# Shaping a minibinder for an AraC/XylS-type domain

A tryptophan near the start of the target's chain offers the largest ring system at this site. The target is an HTH araC/xylS-type domain-containing protein from an unclassified Paenibacillus, and its partner is an 87-residue minibinder. All structures and binding effects here are computed; none is measured.

Target sequence: MDWLARMNRAMDYIEMNLTEEIEVDKVAQKACCSSHQFLRMFSYITNVTLTEYIRRRRLTLAAIDLQNNKAKVIDIAFKYGYESPVIFVRAFQLMHGVTPAKVRQEVIELKAYPRLSFHN

Starting binder: DEEKILKKYKPKIIKRVKKGEPDKVFDEIIDEVMNSSFSKEKKIKVIMELYEYVIKEMKKNGQSDIKLRLVRFIGMEALEELKKKKN

In silico complex, binder last:
Amino acid sequence: MDWLARMNRAMDYIEMNLTEEIEVDKVAQKACCSSHQFLRMFSYITNVTLTEYIRRRRLTLAAIDLQNNKAKVIDIAFKYGYESPVIFVRAFQLMHGVTPAKVRQEVIELKAYPRLSFHN
Amino acid sequence: DEEKILKKYKPKIIKRVKKGEPDKVFDEIIDEVMNSSFSKEKKIKVIMELYEYVIKEMKKNGQSDIKLRLVRFIGMEALEELKKKKN
Repeated sequence: MDWLARMNRAMDYIEMNLTEEIEVDKVAQKACCSSHQFLRMFSYITNVTLTEYIRRRRLTLAAIDLQNNKAKVIDIAFKYGYESPVIFVRAFQLMHGVTPAKVRQEVIELKAYPRLSFHN
Repeated sequence: DEEKILKKYKPKIIKRVKKGEPDKVFDEIIDEVMNSSFSKEKKIKVIMELYEYVIKEMKKNGQSDIKLRLVRFIGMEALEELKKKKN
């Protein structure tokens, strides 16, 4: 299996588990390498830590959920692994520059962090 | 003989990069060099020269920065492996 395919398997695993606990050991297993090697490689090729990438992806998906459905802010916070709505709102506002409530009330263009892909 | 490997792989790099396989051809290069009877210093020299050639061809073909960094990471792992053999 080539490096591009191994990396895409790891990214598929991350993307399918953004609403669940993500274990670095399992991500690395999908890439056929150790956890230490995967974290080094990921940071090197992407310029962000795996933790920060996951955080950005979760907050991007949360913004999409707020725009596309009527789920409560508290439920969206828990869906993406936040311990409380207060922590979620703070992280959301830091990344998006607006509150979840404002995103729900208004048509606002937000900065999106799309999934990483290693395809041609 | 290092010139033999360089002559073998430069045309393959052109072909394989156009096919979207830069990581595969670079893995093949590393495998052959690492299994050769070359000194550590010659292995490093050949890997670095062919790395630069792969990167040049990838840039000609508009490959993304992420893919360029992946190929670079493959090369760095090979060089770290050579360092471990020295202890």

Each round mutates the parent, meaning the best design so far. Residues belong to the binder unless marked as the target's.

## Round 1: glycine 20 to aspartate

Q: Gly20 sits in a loop, its contacts unknown because the starting binder cannot be placed reliably on the target. Would aspartate be a gain or a loss for binding?

A: A predicted gain, and this becomes the parent. Asp20 rests against target Asn120 and hydrogen-bonds to it. Its carboxylate probably supplies a polar anchor that glycine lacks.

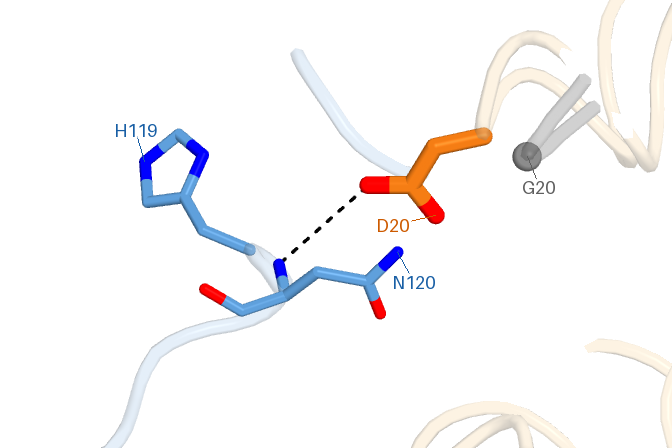
Glycine 20 to aspartate near target His119 and Asn120, with the old residue gray, the new one orange and the target's residues blue. Dashes in these pictures mark polar contacts in a single prediction; the text goes by what most predictions agree on, which may be fewer bonds.

## Round 2: isoleucine 66 to proline

Q: Ile66, in helix 4, leans on target Phe118. Real talk, is proline bad news for binding?

A: Yes, predicted binding suffers badly, and the parent stays. No dependable placement emerges, so contacts cannot explain the loss.

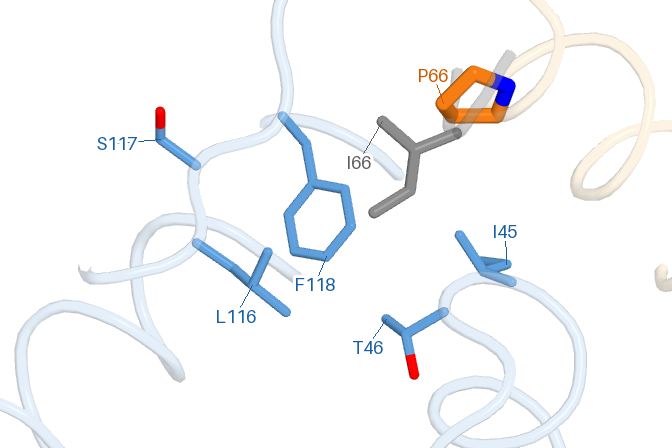
Isoleucine 66 to proline, near target Ile45, Leu116 and Phe118.

## Round 3: aspartate 27 to asparagine, leucine 70 to methionine, methionine 76 to alanine

Q: Asp27, in helix 2, touches target Met1 and hydrogen-bonds to its backbone. In helix 4, Leu70 nestles among target Leu4, Met7, Met41 and Phe118, while Met76 meets target Tyr44. Would I regret ordering this trio?

A: Probably; predicted binding gets far worse, with no trustworthy complex, and the parent stays. Disturbing two hydrophobic contacts may be the cause, but no single mutation can be blamed.

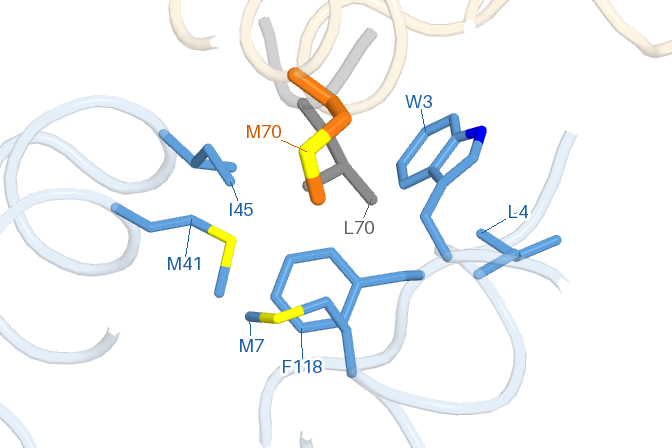
Leucine 70 to methionine, among target Trp3, Leu4, Met7, Met41, Ile45 and Phe118.

## Round 4: isoleucine 74 to leucine

Q: Ile74, in helix 4, lies against target Trp3. Is binding worse or better with leucine?

A: Neither; the prediction is about the same, and the parent stays. Leu74 also touches target Trp3, suggesting that either of these equally sized hydrophobic side chains suits the ring.

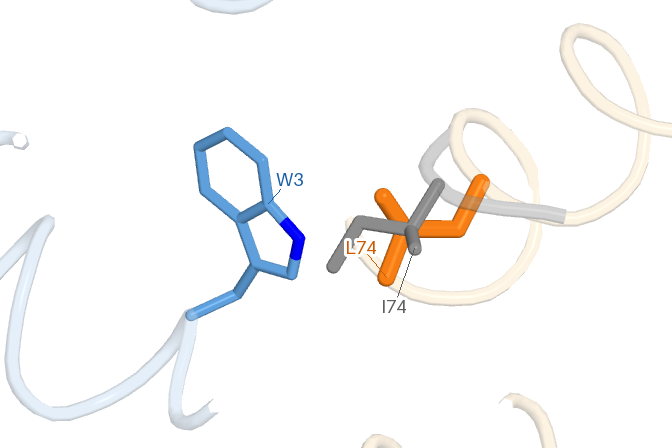
Isoleucine 74 to leucine, beside target Trp3.

## Round 5: leucine 70 to tryptophan

Q: Leu70 contacts target Leu4, Met7, Met41 and Phe118. Would tryptophan be a gain or a loss?

A: A large predicted loss, so Leu70 stays. The binder no longer docks convincingly. Tryptophan's rigid double ring is probably too bulky for the space leucine occupies.

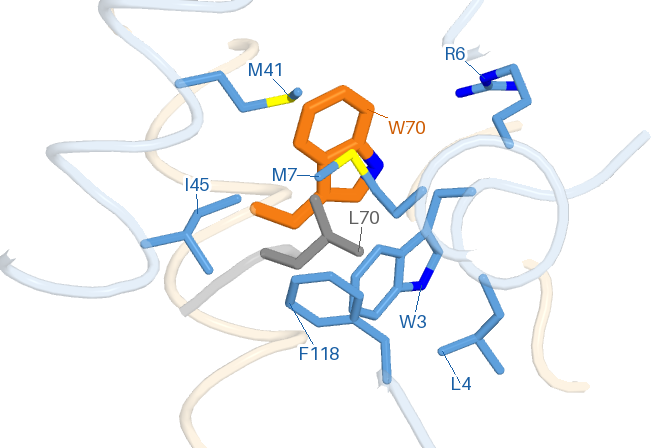
Leucine 70 to tryptophan, among target Trp3, Leu4, Met7, Met41 and Phe118.

## Round 6: aspartate 23 to histidine, glutamine 63 to phenylalanine, leucine 70 to isoleucine

Q: Asp23, in helix 2, touches target Trp3 and Leu4 and hydrogen-bonds to their backbone, while lying against the like-charged target Asp2. Loop residue Gln63 grazes target Asn120, and Leu70 occupies its hydrophobic patch. Are these mutations bad news?

A: Yes, modelled binding suffers greatly, with no reliable arrangement, and the parent stays. Histidine may forfeit the backbone bonds, or isoleucine's earlier branch may fit poorly. Their effects cannot be separated from each other or from phenylalanine's.

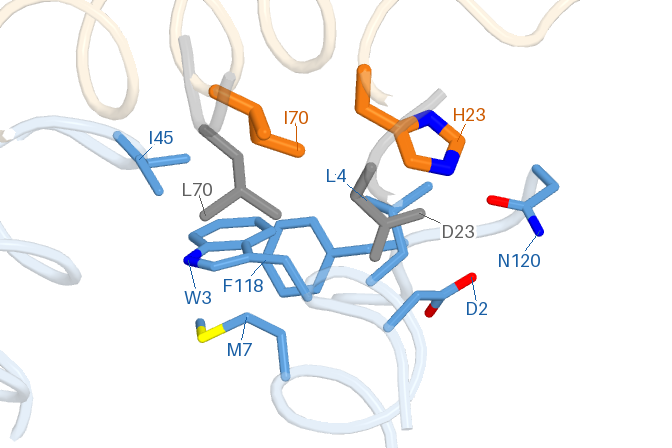
Leucine 70 to isoleucine and aspartate 23 to histidine, near target Asp2, Trp3, Leu4, Met7 and Phe118.

## Round 7: lysine 18 to alanine, aspartate 20 to glycine, isoleucine 66 to proline

Q: Lys18, in helix 1, has no lasting target contact. Asp20 bonds to target Asn120, and Ile66 touches target Phe118. Is this an order I'd regret?

A: Probably; computed binding is far worse, the binder's position is uncertain, and the parent stays. The set undoes round 1's gain and repeats round 2's mutation, and either could contribute.

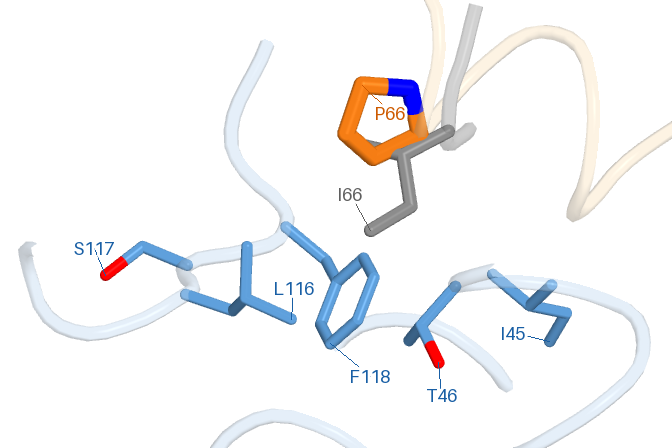
Isoleucine 66 to proline, with target Ile45, Leu116 and Phe118.

## Round 8: aspartate 31 to glutamate, lysine 67 to valine, arginine 72 to glutamate

Q: Asp31, in helix 2, has no regular target partner. In helix 4, Lys67 touches target Leu4, Phe118 and His119 and hydrogen-bonds to target Asn120, while Arg72 brushes target Tyr44. Is binding worse or better with all three mutated?

A: Neither; predicted binding hardly moves, and the parent stays. Glu72 meets target Tyr44 with a hydrogen bond, and Gln63 gains one to target Asn120. However, Val67 keeps only target Leu4, Pro22 loses that same leucine, and Asp23 stops packing against target Trp3. Glu31 remains uninvolved. The gains and losses may cancel.

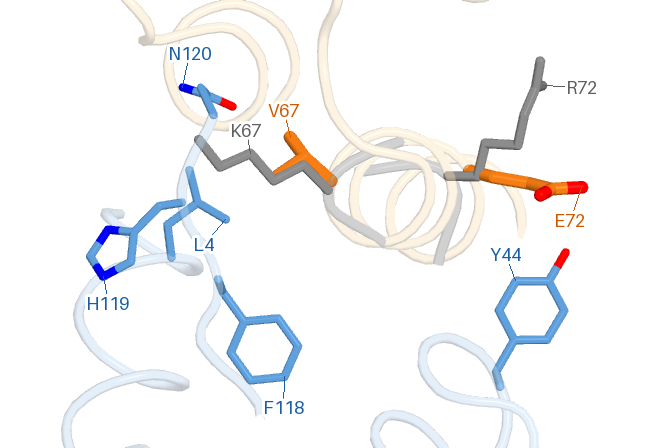
Lysine 67 to valine and arginine 72 to glutamate, near target Leu4, Tyr44, Phe118, His119 and Asn120.

## Round 9: phenylalanine 38 to leucine, isoleucine 66 to proline, isoleucine 74 to leucine

Q: Loop residue Phe38 makes no consistent target contact, Ile66 touches target Phe118, and Ile74 touches target Trp3. Would this combination be a gain or a loss?

A: A predicted gain, and all three carry forward. Pro66 contacts target Leu116 as well as Phe118, Leu74 keeps target Trp3, and Arg72 settles against target Tyr44. Leu38 gains no partner.

Proline's ring may suit this target loop, yet the same mutation fares badly in rounds 2 and 7. Its effect apparently depends on the accompanying mutations, in a way the contacts do not explain.

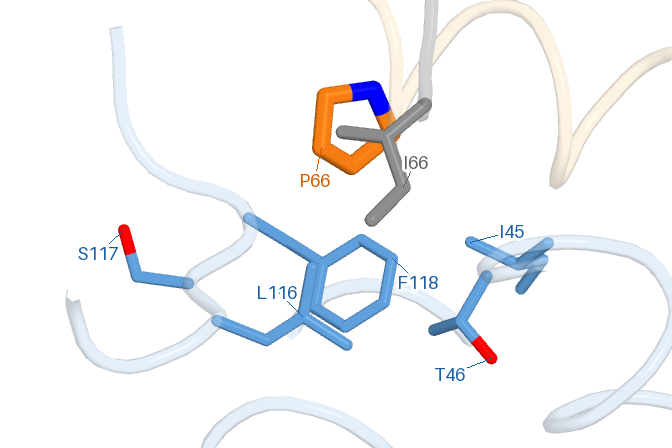
Isoleucine 66 to proline, beside target Ile45, Leu116 and Phe118.

## Round 10: leucine 74 to phenylalanine

Q: Leu74 rests on target Trp3. Frankly, is phenylalanine bad news?

A: Yes, predicted binding drops sharply, so Leu74 stays. Phe74 reaches target Trp3 and Met41, Phe26 meets target Trp3, and Lys67 and Arg69 gain bonds to the target's backbone. But Glu80 loses its salt bridge with target Arg40, Lys67 leaves target His119, and Arg72 leaves target Tyr44. The larger ring may shift the helix, costing more than the new contacts repay.

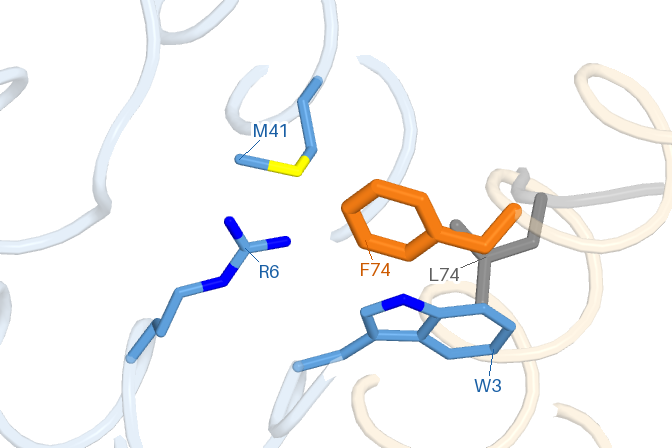
Leucine 74 to phenylalanine, near target Trp3, Arg6 and Met41.

## Round 11: leucine 70 to alanine, leucine 74 to methionine

Q: Leu70 now contacts target Trp3, Leu4, Met7, Ile45 and Phe118, and Leu74 shares that tryptophan. Would I regret ordering this pair?

A: Probably; expected binding is far worse, no credible complex emerges, and the parent stays. Alanine likely leaves a hydrophobic cavity, although Met74 may contribute too.

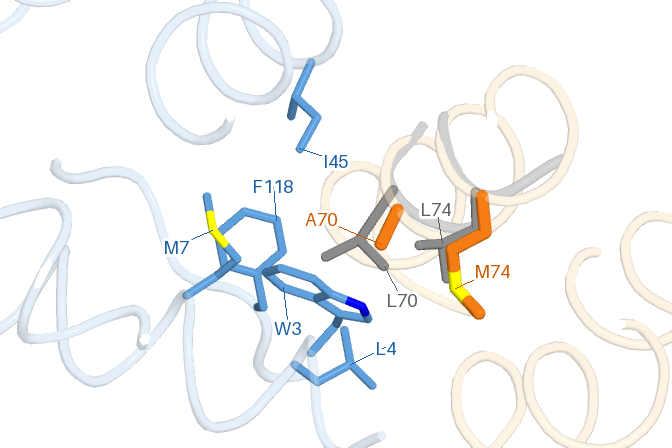
Leucine 70 to alanine and leucine 74 to methionine, overlaid on the parent's pose near target Trp3, Leu4, Met7, Ile45 and Phe118.

## Round 12: lysine 67 to valine, arginine 72 to glutamate

Q: Lys67 touches target Leu4, Phe118 and His119 and bonds to target Asn120, while Arg72 lies on target Tyr44. Is binding worse or better with this pair?

A: Better, by prediction, and both carry forward. Val67 contacts target Leu4 and Phe118, and Glu72 touches and hydrogen-bonds to target Tyr44. Arg69 gains packing and a backbone bond with that tyrosine, and Ser64 bonds to the backbone of target His119, though Pro22 loses target Leu4.

Unlike in round 8, valine reaches both hydrophobic partners, which may help explain the different outcome. Neither mutation earns the credit alone.

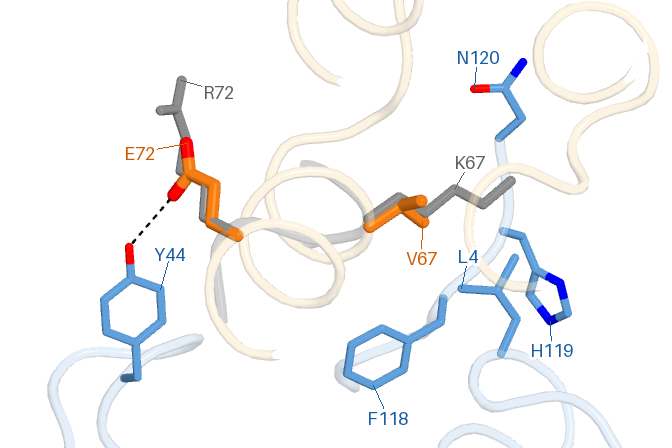
Lysine 67 to valine and arginine 72 to glutamate, with target Leu4, Tyr44, Phe118, His119 and Asn120.

## Round 13: serine 64 to threonine, leucine 79 to valine

Q: Loop residue Ser64 hydrogen-bonds to the backbone of target His119, while Leu79, in helix 4, has no stable target contact. Would these mutations be a gain or a loss?

A: A predicted loss, and the parent stays. Neither new residue holds a target contact, and Leu70 loses target Leu4. Threonine's extra methyl may spoil the hydrogen bond's geometry, or valine may unsettle the helix.

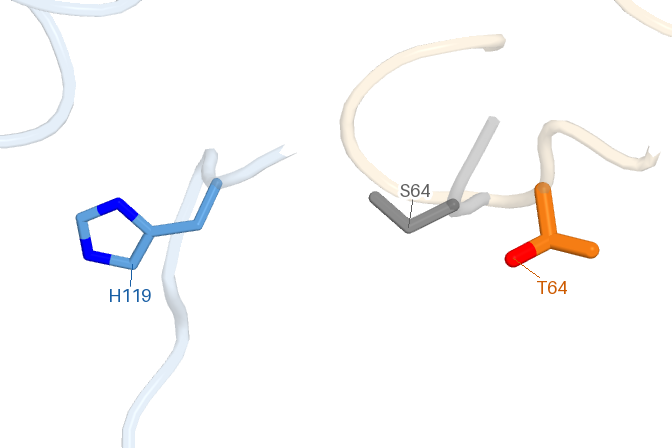
Serine 64 to threonine, near target His119.

## Round 14: methionine 76 to isoleucine

Q: Met76 lies against target Tyr44. Honestly, is isoleucine bad news?

A: No, the prediction is roughly neutral, and the parent stays. Ile76 keeps the contact, though Asp23 stops packing against target Trp3. Either hydrophobic side chain seems able to cover the tyrosine.

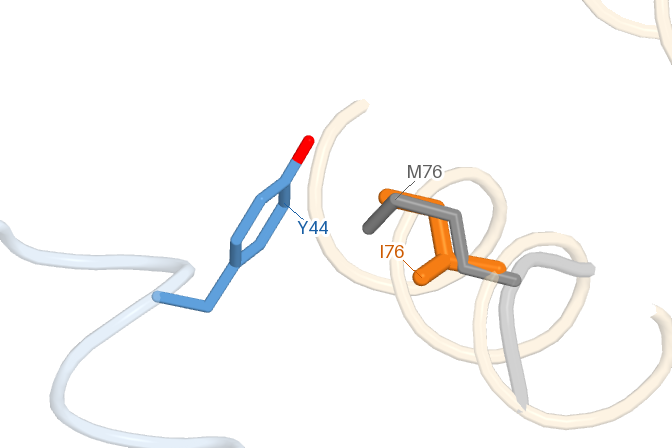
Methionine 76 to isoleucine, beside target Tyr44.

## Round 15: aspartate 20 to glycine, glutamate 72 to arginine

Q: Asp20 and Glu72 touch and hydrogen-bond to target Asn120 and Tyr44, respectively. Would I regret ordering both reversions?

A: Probably; modelled binding gets worse, so both acids stay. Gly20 only skims target Leu4 and Asn120, and Arg72 touches target Tyr44 without a hydrogen bond. Arg69 also loses that tyrosine, and Asp23 loses target Asp2. The missing hydrogen bonds plausibly account for the decline.

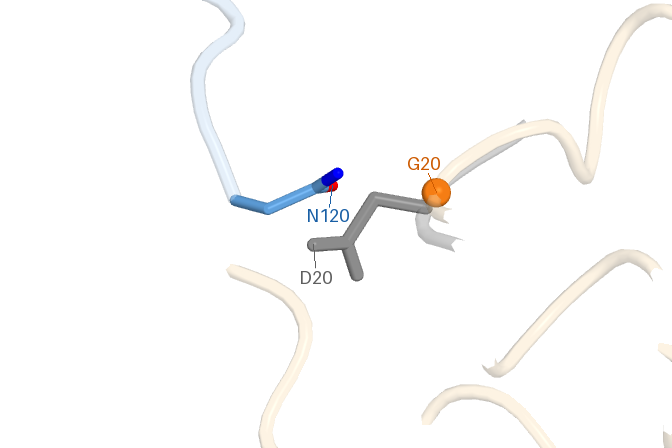
Aspartate 20 to glycine, near target Asn120.

## Round 16: aspartate 27 to glycine, glutamine 63 to alanine

Q: Asp27 now just grazes target Trp3, and Gln63 brushes target Asn120. Is binding worse or better with these smaller residues?

A: Better, as computed, and both carry forward. Gly27 has no persistent contact, and Ala63 still brushes target Asn120. Pro22 regains target Leu4, while Asp23 and Arg69 lose packing against target Trp3 and Tyr44, respectively. These contacts do not clearly explain the gain.

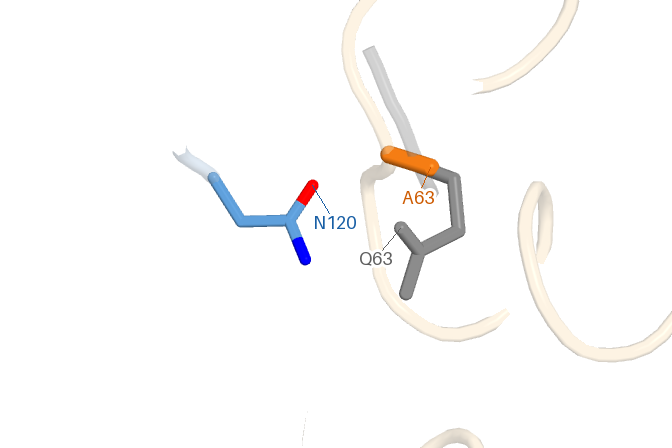
Glutamine 63 to alanine, near target Asn120.

## Round 17: lysine 10 to arginine

Q: Lys10, in helix 1, makes no sustained target contact. Would arginine be a gain or a loss?

A: Neither one; predicted binding is about the same, and the parent stays. Arg10 keeps the positive charge and sits away from the target, which probably explains the indifference.

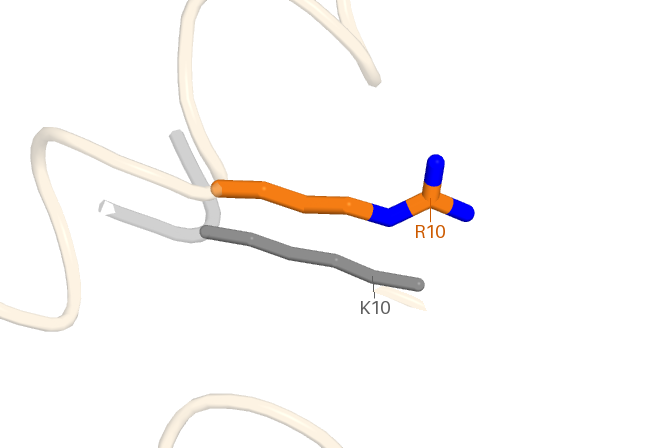
Lysine 10 to arginine, with no target residue close enough to draw.

## The final design

The round 16 design is the best overall, with a confidently modelled interface and far better predicted binding than the start. It carries Asp20, Gly27, Leu38, Ala63, Pro66, Val67, Glu72 and Leu74.

Final binder: DEEKILKKYKPKIIKRVKKDEPDKVFGEIIDEVMNSSLSKEKKIKVIMELYEYVIKEMKKNGASDPVLRLVEFLGMEALEELKKKKN

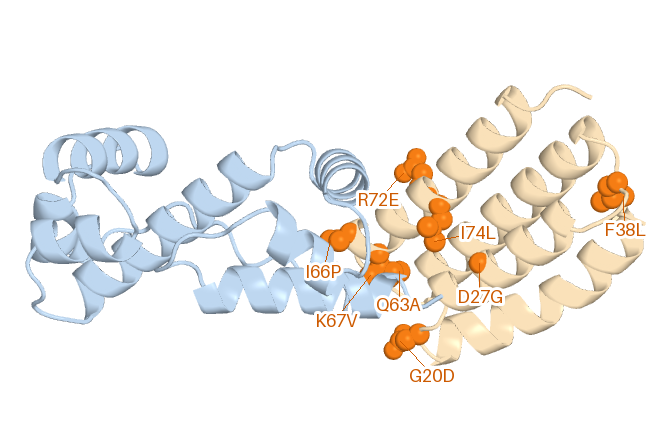
The final complex, with the target pale blue, the binder pale orange and side chains that differ from the start as orange spheres.

## What this target wants from a binder

The predictions favor a hydrophobic face on helix 4, centered on Leu70, which contacts target Trp3, Leu4, Met7, Met41, Ile45 and Phe118. Beside it, position 74 suits leucine or isoleucine against target Trp3. Compact Pro66 and Val67 cover target Phe118, although both appear in improved designs only in particular combinations. Phe73 lies across target Arg40, Met41 and Tyr44, and methionine or isoleucine at 76 also covers that tyrosine.

Around this face, the predictions favor hydrogen-bonding groups: Asp20 for target Asn120, Ser64 for the backbone of target His119, and Glu72 for target Tyr44. Asp23 bonds to the backbone of target Trp3 and Leu4, while Glu77 bonds to target Gln37 and forms a salt bridge with target Arg40. Phe73 and Glu77 are never mutated, so their value rests on modelled contacts alone.

The predictions argue against large aromatic rings at 70 or 74 and against removing the polar anchors. Every variant that replaces Leu70 fares far worse, though only tryptophan is tested alone, so leucine remains the favored choice there.